# Nanobody mutations at the surface of a Nocardia DUF3558 protein

The nanobody covers a surface of a Nocardia DUF3558 domain-containing protein made of several strands, a helical segment and the adjoining loops. Aromatic and aliphatic side chains lie there among charged ones.

Target sequence: MAVLGAMSLVAGCGTDSAGKATPSTSTDTSTATAALWDPCTAIPDSVLLKVGVDPATEKSGVGGIEEPGFKICSWNNDDFSIGIFSTNHSVDEFENKPDNTQLRDVSVAGRSAVEHRLASDRFDEVCGLIVPADQGAVQILLRNRSSSKNVVAPCDRVATVGSQVVPTFPE

Starting nanobody: QVQLAESGGGLVQPGGSLRLSCSASGGISSFLYFGWYRQAPGKQRELVASILGLFFETTNYADSVKGRFTISRDNVEKRVYLEMNNLKPEDTAVYYCNADDGFDDYWGQGTQVTVSS

A model of the two together, with the target as the first chain:
């Protein structure tokens, strides 16, 4: 009785006022997703500016939709875009995706990570880093803009970006 | 750079069928999201159908098209389709393909669908 009232206060206005919140089929997935580290709120603008992306270009999710098991945020500038994918999926699951190729163990900001390319990347513009976390993993995807005259190999650029953003990642 | 191109629109009688196709060129071909949207004259653009995620693919449909329209994709041909069956005059609109690769959002130029006797 009193404990449920305290838990309802933690859940805030989104919880039913008098009754117990009954999880729907999507509530287990929604609860797990809600508990994920959120790159849109957790990465300070000062880090984004240091990376060189424009915080005003922040976009939450993909296609205006939150994918279950992911919190996704992206930013860009005139030269490249980055997407940060916080997820309860494991590094192994990312390594088993057919499109993730050229897997290489690396270290970024003192943390273990897996660097990868995309098989579908016909113009060699994309490189990713997958960093294990207690909740699952955090992935950085970086894509060079083909129109940019500031030419840097995507895996070199993602390593530089990673050195700045990975310290903000959860354990 | 990524470019989206729609095809397959046209004039069809009520009860008829059309298959819209959207192709993506340039950049990477792995998209996390594909959507079909439509805009009728004097109306706001609305979502018709979408595919989200490469891990666990989830489809979504507007209530007005459920059971009549089917979104699908062909990863080999790098295409997304909208199969439209039992078409009604209220389905008349310009249909747009939309894609999101986790970085940026892309739109096609649109294809006209007209359902009329």
């Amino acid at each position: 009785m009193a404990v449920l009232g305290a838990m309802s206060l933690v859940a805030g206005c989104g919880t039913d006022s008098a009754g117990k919140a009954t999880p729907s089929t999507s509530t287990d997935t929604s609860t797990a997703t809600a508990a994920l580290w959120d790159p849109c709120t957790a990465i300070p603008d000062s880090v984004l500016l240091k990376v060189g992306v424009d915080p005003a270009t922040e976009k939450s999710g993909v296609g205006g939709i939150e994918e279950p098991g992911f919190k996704i945020c992206s930013w860009n500038n005139d030269d490249f875009s980055i997407g940060i994918f916080s997820t309860n999926h494991s590094v192994d699951e990312f390594e088993n995706k057919p499109d993730n190729t050229q897997l290489r163990d690396v270290s970024v900001a003192g943390r273990s990570a897996v660097e990868h390319r995309l098989a579908s990347d016909r113009f060699d513009e994309v490189c990713g880093l997958i960093v294990p976390a207690d909740q699952g993993a955090v992935q950085i995807l970086l894509r060079n803009r083909s129109s940019s005259k500031n030419v840097v190999a995507p895996c070199d650029r993602v390593a530089t970006v990673g050195s700045q953003v990975v310290p903000t990642f959860p354990e | 750079q990524v470019q989206l191109a729609e095809s397959g629109g046209g004039l069809v009688q009520p009860g008829g069928s059309l298959r819209l196709s959207c192709s993506a060129s340039g950049g990477i071909s792995s998209f996390l999201y594909f959507g079909w949207y439509r805009q009728a004259p004097g109306k706001q653009r609305e979502l018709v159908a979408s595919i989200l995620g490469l891990f666990f693919e989830t489809t979504n449909y507007a209530d007005s098209v459920k059971g009549r329209f089917t979104i699908s994709r062909d990863n080999v041909e790098k295409r997304v389709y909208l199969e439209m069956n039992n078409l009604k005059p209220e389905d008349t609109a310009v249909y747009y393909c939309n894609a999101d690769d986790g970085f940026d959002d892309y739109w096609g130029q649109g294809t006209q669908v007209t359902v009329s006797s």

All structures and outcomes here come from computer prediction, and none has been tested experimentally. Residues are numbered sequentially along each chain, without an antibody numbering scheme. Every mutation is in the binder, and each candidate is compared with the reference, the best design so far.

## The CDR1 contacts

Y33W leaves predicted binding unchanged. The tyrosine lies against target V62, G63 and I65, and tryptophan keeps V62 and G63 but loses I65. The larger ring offers no evident advantage, and the starting design remains the reference.

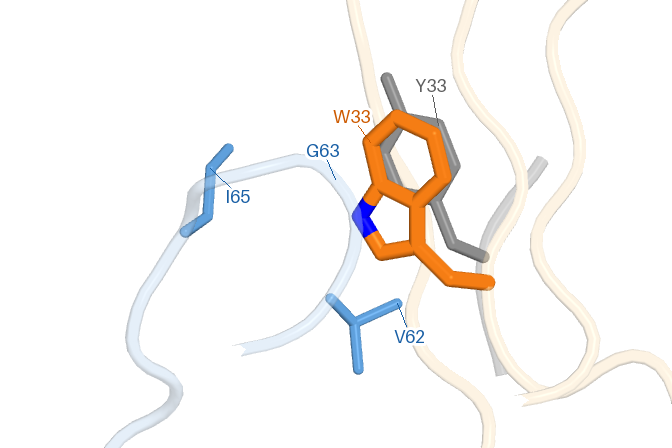
Y33W beside target V62, G63 and I65, with the old side chain in gray, the new one in orange and target residues in blue. Here and below, any dashes link polar atoms that lie close in one sampled model; the text follows the consensus of the predictions, so the two can differ.

The S30T candidate scores level with the reference. Serine hydrogen-bonds to target S120, whereas threonine bonds through its backbone to target R143, apparently an even exchange.

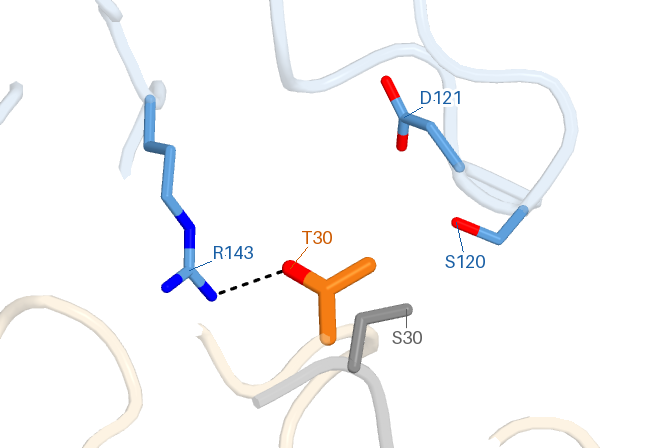
S30T with target S120, D121 and R143, the old binder overlaid on the new pose.

With S29R, predicted binding is again unchanged. The serine only grazes target S120, while arginine reaches target E125 to form a salt bridge, and binder L54 gains contact with target E67. Exposed charge pairs compete with water, which may explain the lack of benefit.

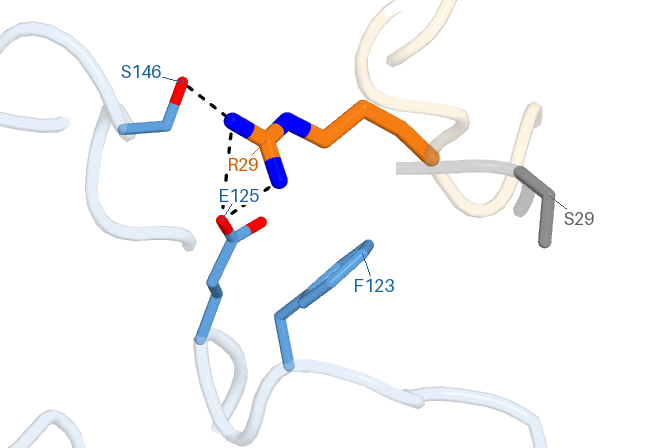
S29R with target F123, E125 and S146, the old binder overlaid on the new pose.

I28K is predicted to bind about as well as the reference. Isoleucine has only marginal contact with target R143. Lysine lies along target F123, pairs with E125 and hydrogen-bonds to S146, yet these additions bring no gain, and none of the mutations so far is kept.

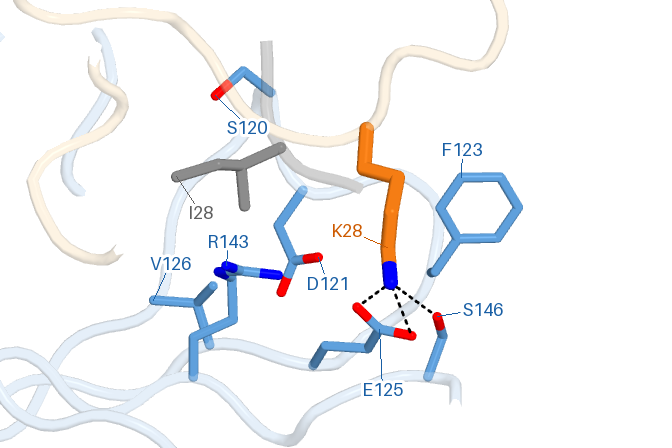
I28K near target F123, E125 and S146.

## CDR3 and the neighboring binder loops

D100N, in CDR3, has no appreciable effect on predicted binding. Aspartate forms a salt bridge with target K59, touches V62 and hydrogen-bonds to the G63 backbone. Asparagine retains only the V62 contact, so the polar bonds seem dispensable when a similarly shaped polar residue takes over.

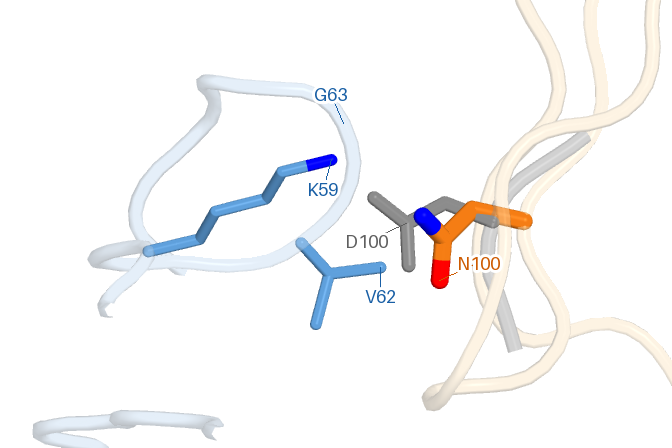
D100N with target K59, V62 and G63.

Combining S29G in CDR1 with L54K in CDR2 leaves predicted binding where it was. Both positions remain marginal, 29 near target S120 and 54 near target K97, while binder Y33 loses target I65. Neither original side chain has much contact to give up in this pose.

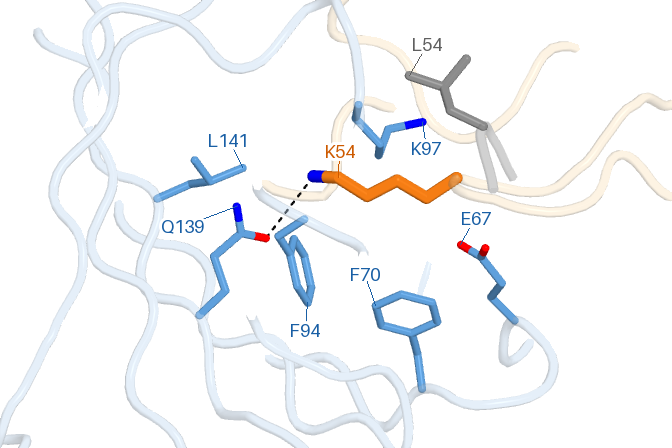
L54K among target E67, F70, F94 and K97.

Y106E, in CDR3, also scores on a par with the reference. The tyrosine hydrogen-bonds to target R143, but glutamate finds no lasting partner despite its complementary charge. Binder D101 and D104 already pair with that arginine in the reference, perhaps making the tyrosine redundant.

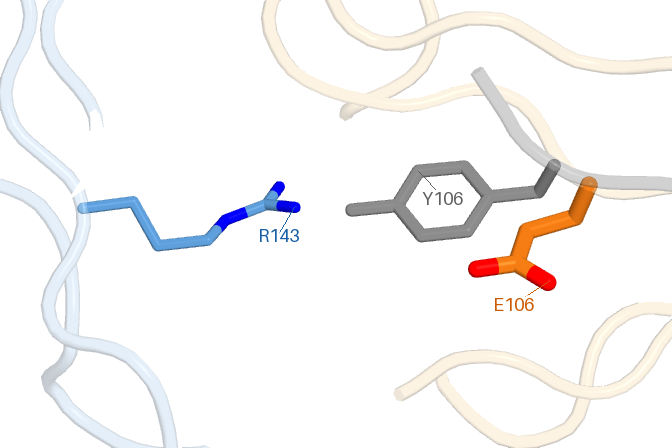
Y106E and target R143.

Predicted binding is neither stronger nor weaker with G27W in CDR1. Glycine sits at the fringe of target F123 and E125. The binder repositions, and the tryptophan makes no persistent contact, so its large surface goes unused.

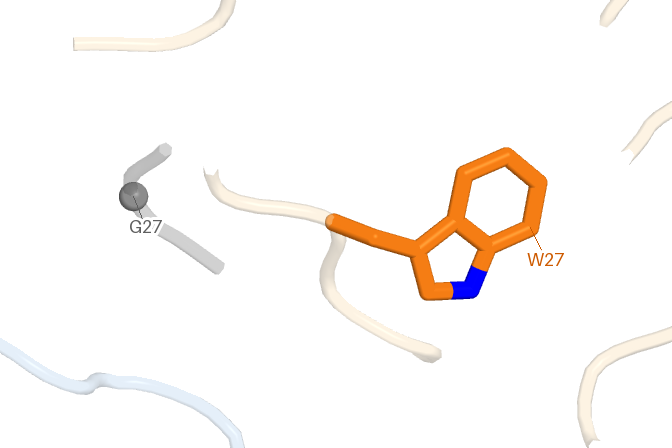
G27W, the old binder overlaid on the new pose, with no target residue close enough to be drawn.

S30G together with L52F in CDR2 yields no change in predicted binding. Glycine gives up the hydrogen bond to target S120, while phenylalanine extends position 52 from target E67 to V62 and F70 as the binder moves. A loss and a gain may cancel, but this pair cannot separate them.

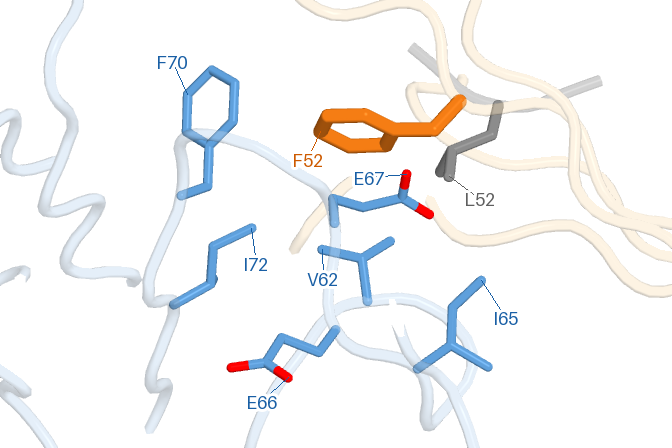
L52F with target V62, E67 and F70.

The Y33F and D104G candidate scores about the same as the reference. Phenylalanine keeps the tyrosine's contacts and adds target E67, which also gains a hydrogen bond from binder N60. Glycine forfeits a hydrogen bond to target S81 and salt bridges to R143 and R145, which appear replaceable in this combination. The starting design is still the reference.

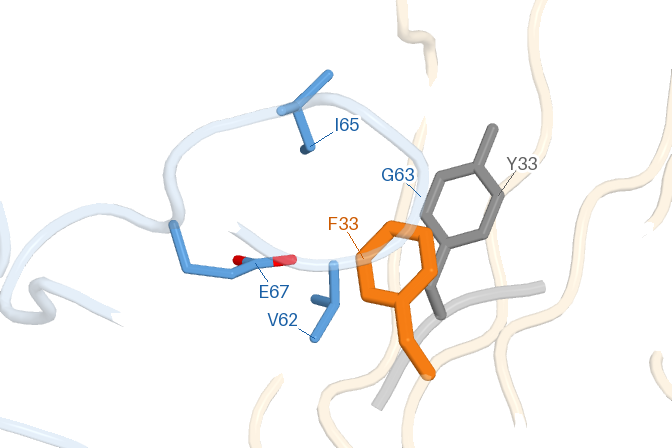
Y33F with target V62, G63, I65 and E67.

## The CDR2 patch and the CDR1 edge

Y33F combined with F55V is predicted to improve binding, and this candidate becomes the reference. F33 preserves the contacts with target V62, G63 and I65. In CDR2, V55 keeps target F70, H89, E93 and F94 but no longer reaches K97. Elsewhere, binder S30 hydrogen-bonds to target R143 and binder F103 meets target N76. A smaller hydrophobic residue may fit this aromatic patch more easily, although neither mutation is tested alone.

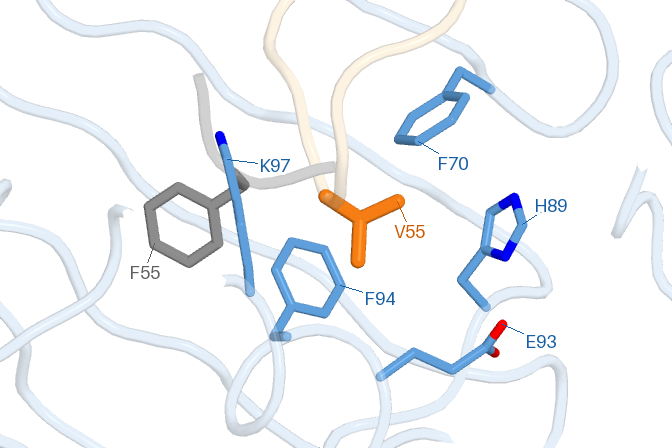
F55V with target F70, H89, E93, F94 and K97, the old binder overlaid on the new pose.

L54H leaves predicted binding unchanged and is not kept. In the new reference, leucine contacts target E67, F70 and F85, and its backbone hydrogen-bonds to K97. Histidine retains only F85. CDR3 may compensate: although binder D100 loses target G63, binder G102 and F103 gain contacts with target S81, R143 and N144.

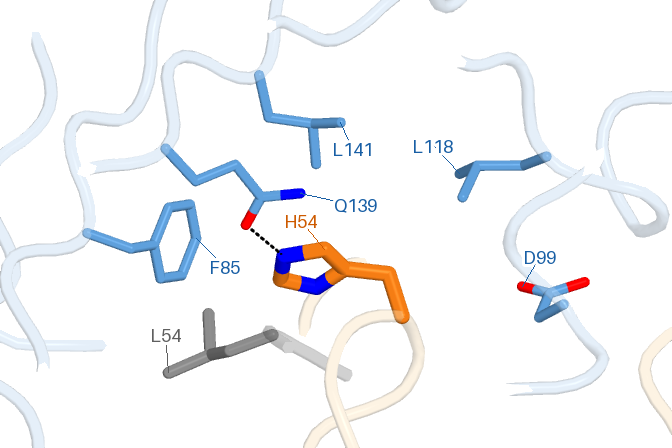
L54H near target F85, L118 and L141, the old binder overlaid on the new pose.

S29G alone scores level with the reference and is also set aside. The serine's contact with target F123 gives way to a backbone hydrogen bond to S120. As the binder resettles, its F103 gains target R143, while its S30, F33 and Y37 lose contacts with target R143, V62 and G63, respectively. Position 29 again appears permissive.

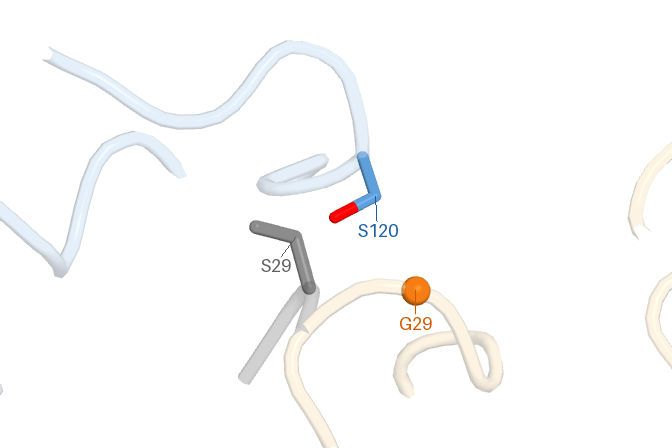
S29G and target S120, the old binder overlaid on the new pose.

Predicted binding is stronger with G53D in CDR2, which is carried forward. Both residues hydrogen-bond to target K97 through the backbone, so the local contacts do not explain the gain. The binder does move: its F103 trades target N76 and R145 for I82, L141 and L142, and its S30 loses target R143. The more hydrophobic setting for F103 may contribute, as may an acidic group near the lysine.

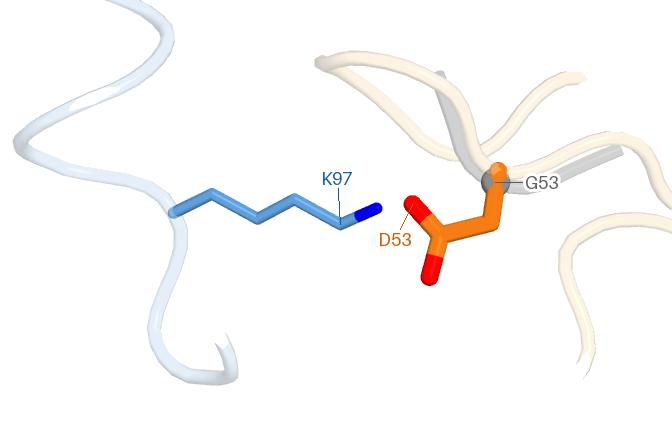
G53D and target K97.

L52F, now on its own, is predicted to bind better and joins the reference. Leucine contacts target V62 and E67, and the ring adds F70 and I72, plausibly filling a hydrophobic space more fully. Binder D53 now forms a salt bridge with target K97, and binder L54 exchanges target E67 for F94, while CDR3 loses contacts with target G63 and K59. The earlier neutral result for L52F may reflect the accompanying S30G or the different background.

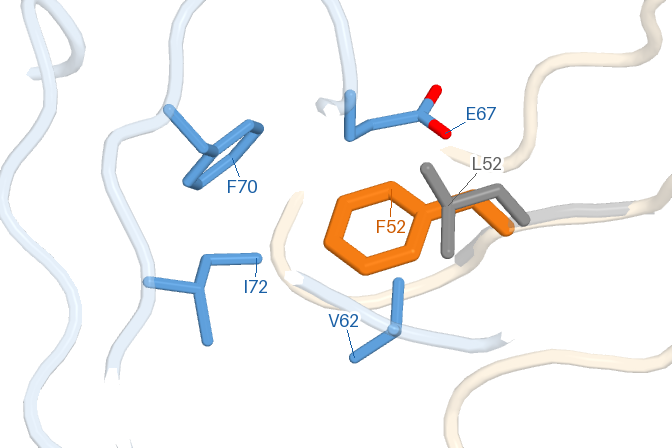
L52F with target V62, E67, F70 and I72.

## Around target V62 and F85

D100L is predicted to impair binding and is not kept. Leucine touches target V62 and G63 but cannot form the K59 salt bridge or the hydrogen bond to G63. Binder F52 also leaves target F70 and I72 for I65, binder L32 moves from target F85 to L141, and binder S29 gains a backbone bond to target S120. Asparagine lost the same polar bonds without penalty in the starting design, so the disturbed packing, or a nonpolar group beside K59, is a likelier cause than lost charge alone.

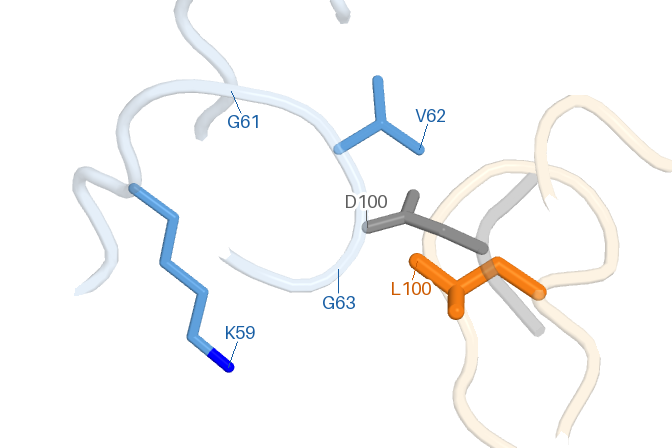
D100L with target K59, G61, V62 and G63.

L32I, in CDR1, scores above the reference and replaces it. Both isomers rest against target F85, so the contacts offer no explanation. Isoleucine branches closer to the backbone and may fit the ring or support the loop better.

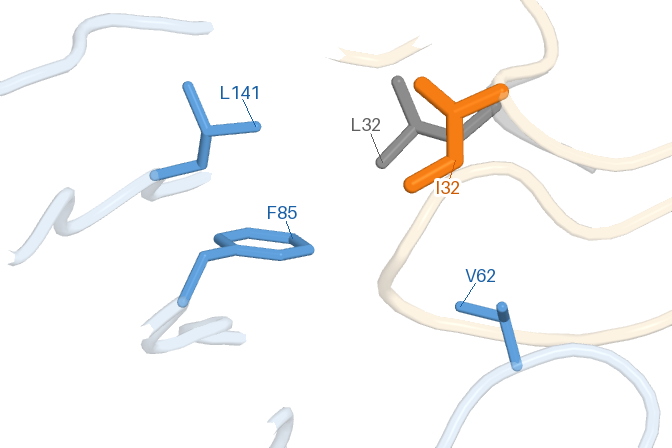
L32I with target V62, F85 and L141.

With L54D, predicted binding is greatly reduced, and the reference stands. Leucine sits among target F70, F85 and F94. Aspartate keeps the first two, loses F94 and gains a backbone hydrogen bond to K97. Histidine and, alongside S29G, lysine were tolerated in earlier designs, so polarity alone is an unlikely cause. A short, negatively charged side chain is probably costly to bury among these rings, especially next to binder D53.

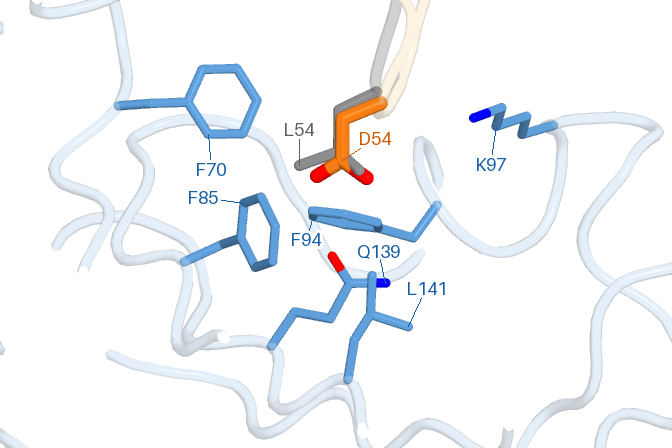
L54D among target F70, F85, F94 and K97.

## The interface as a whole

The best design carries L32I, Y33F, L52F, G53D and F55V. It is predicted to bind far better than the starting nanobody, and its interface is modelled with confidence.

Final nanobody: QVQLAESGGGLVQPGGSLRLSCSASGGISSFIFFGWYRQAPGKQRELVASIFDLVFETTNYADSVKGRFTISRDNVEKRVYLEMNNLKPEDTAVYYCNADDGFDDYWGQGTQVTVSS

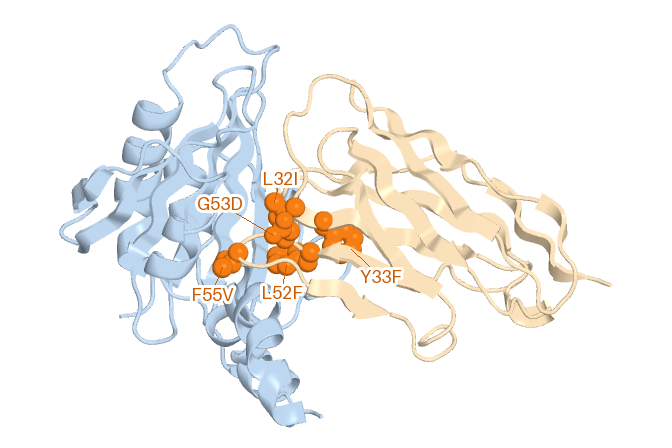
The final complex, with the target in pale blue, the binder in pale orange and side chains that differ from the start as orange spheres.

The predictions favor close hydrophobic packing from CDR1 and CDR2. Isoleucine suits binder position 32 against target F85, and phenylalanine suits 52 against target V62, F70 and I72. Leucine fits 54 among the target's phenylalanines. Phenylalanine at 33, over target V62, G63 and I65, and valine at 55, beside target F70, H89 and F94, are favored as a pair.

Around this core, the models favor aspartate at binder position 53 near target K97 and a small polar residue at 100 near target K59. Binder F103 lies against target I82, L141 and L142, and binder D101 pairs with target R143, although neither is varied. Extra bulk or charge at binder positions 27 to 29 brings no predicted benefit. The substitutions to avoid are leucine at 100 and, above all, aspartate at 54.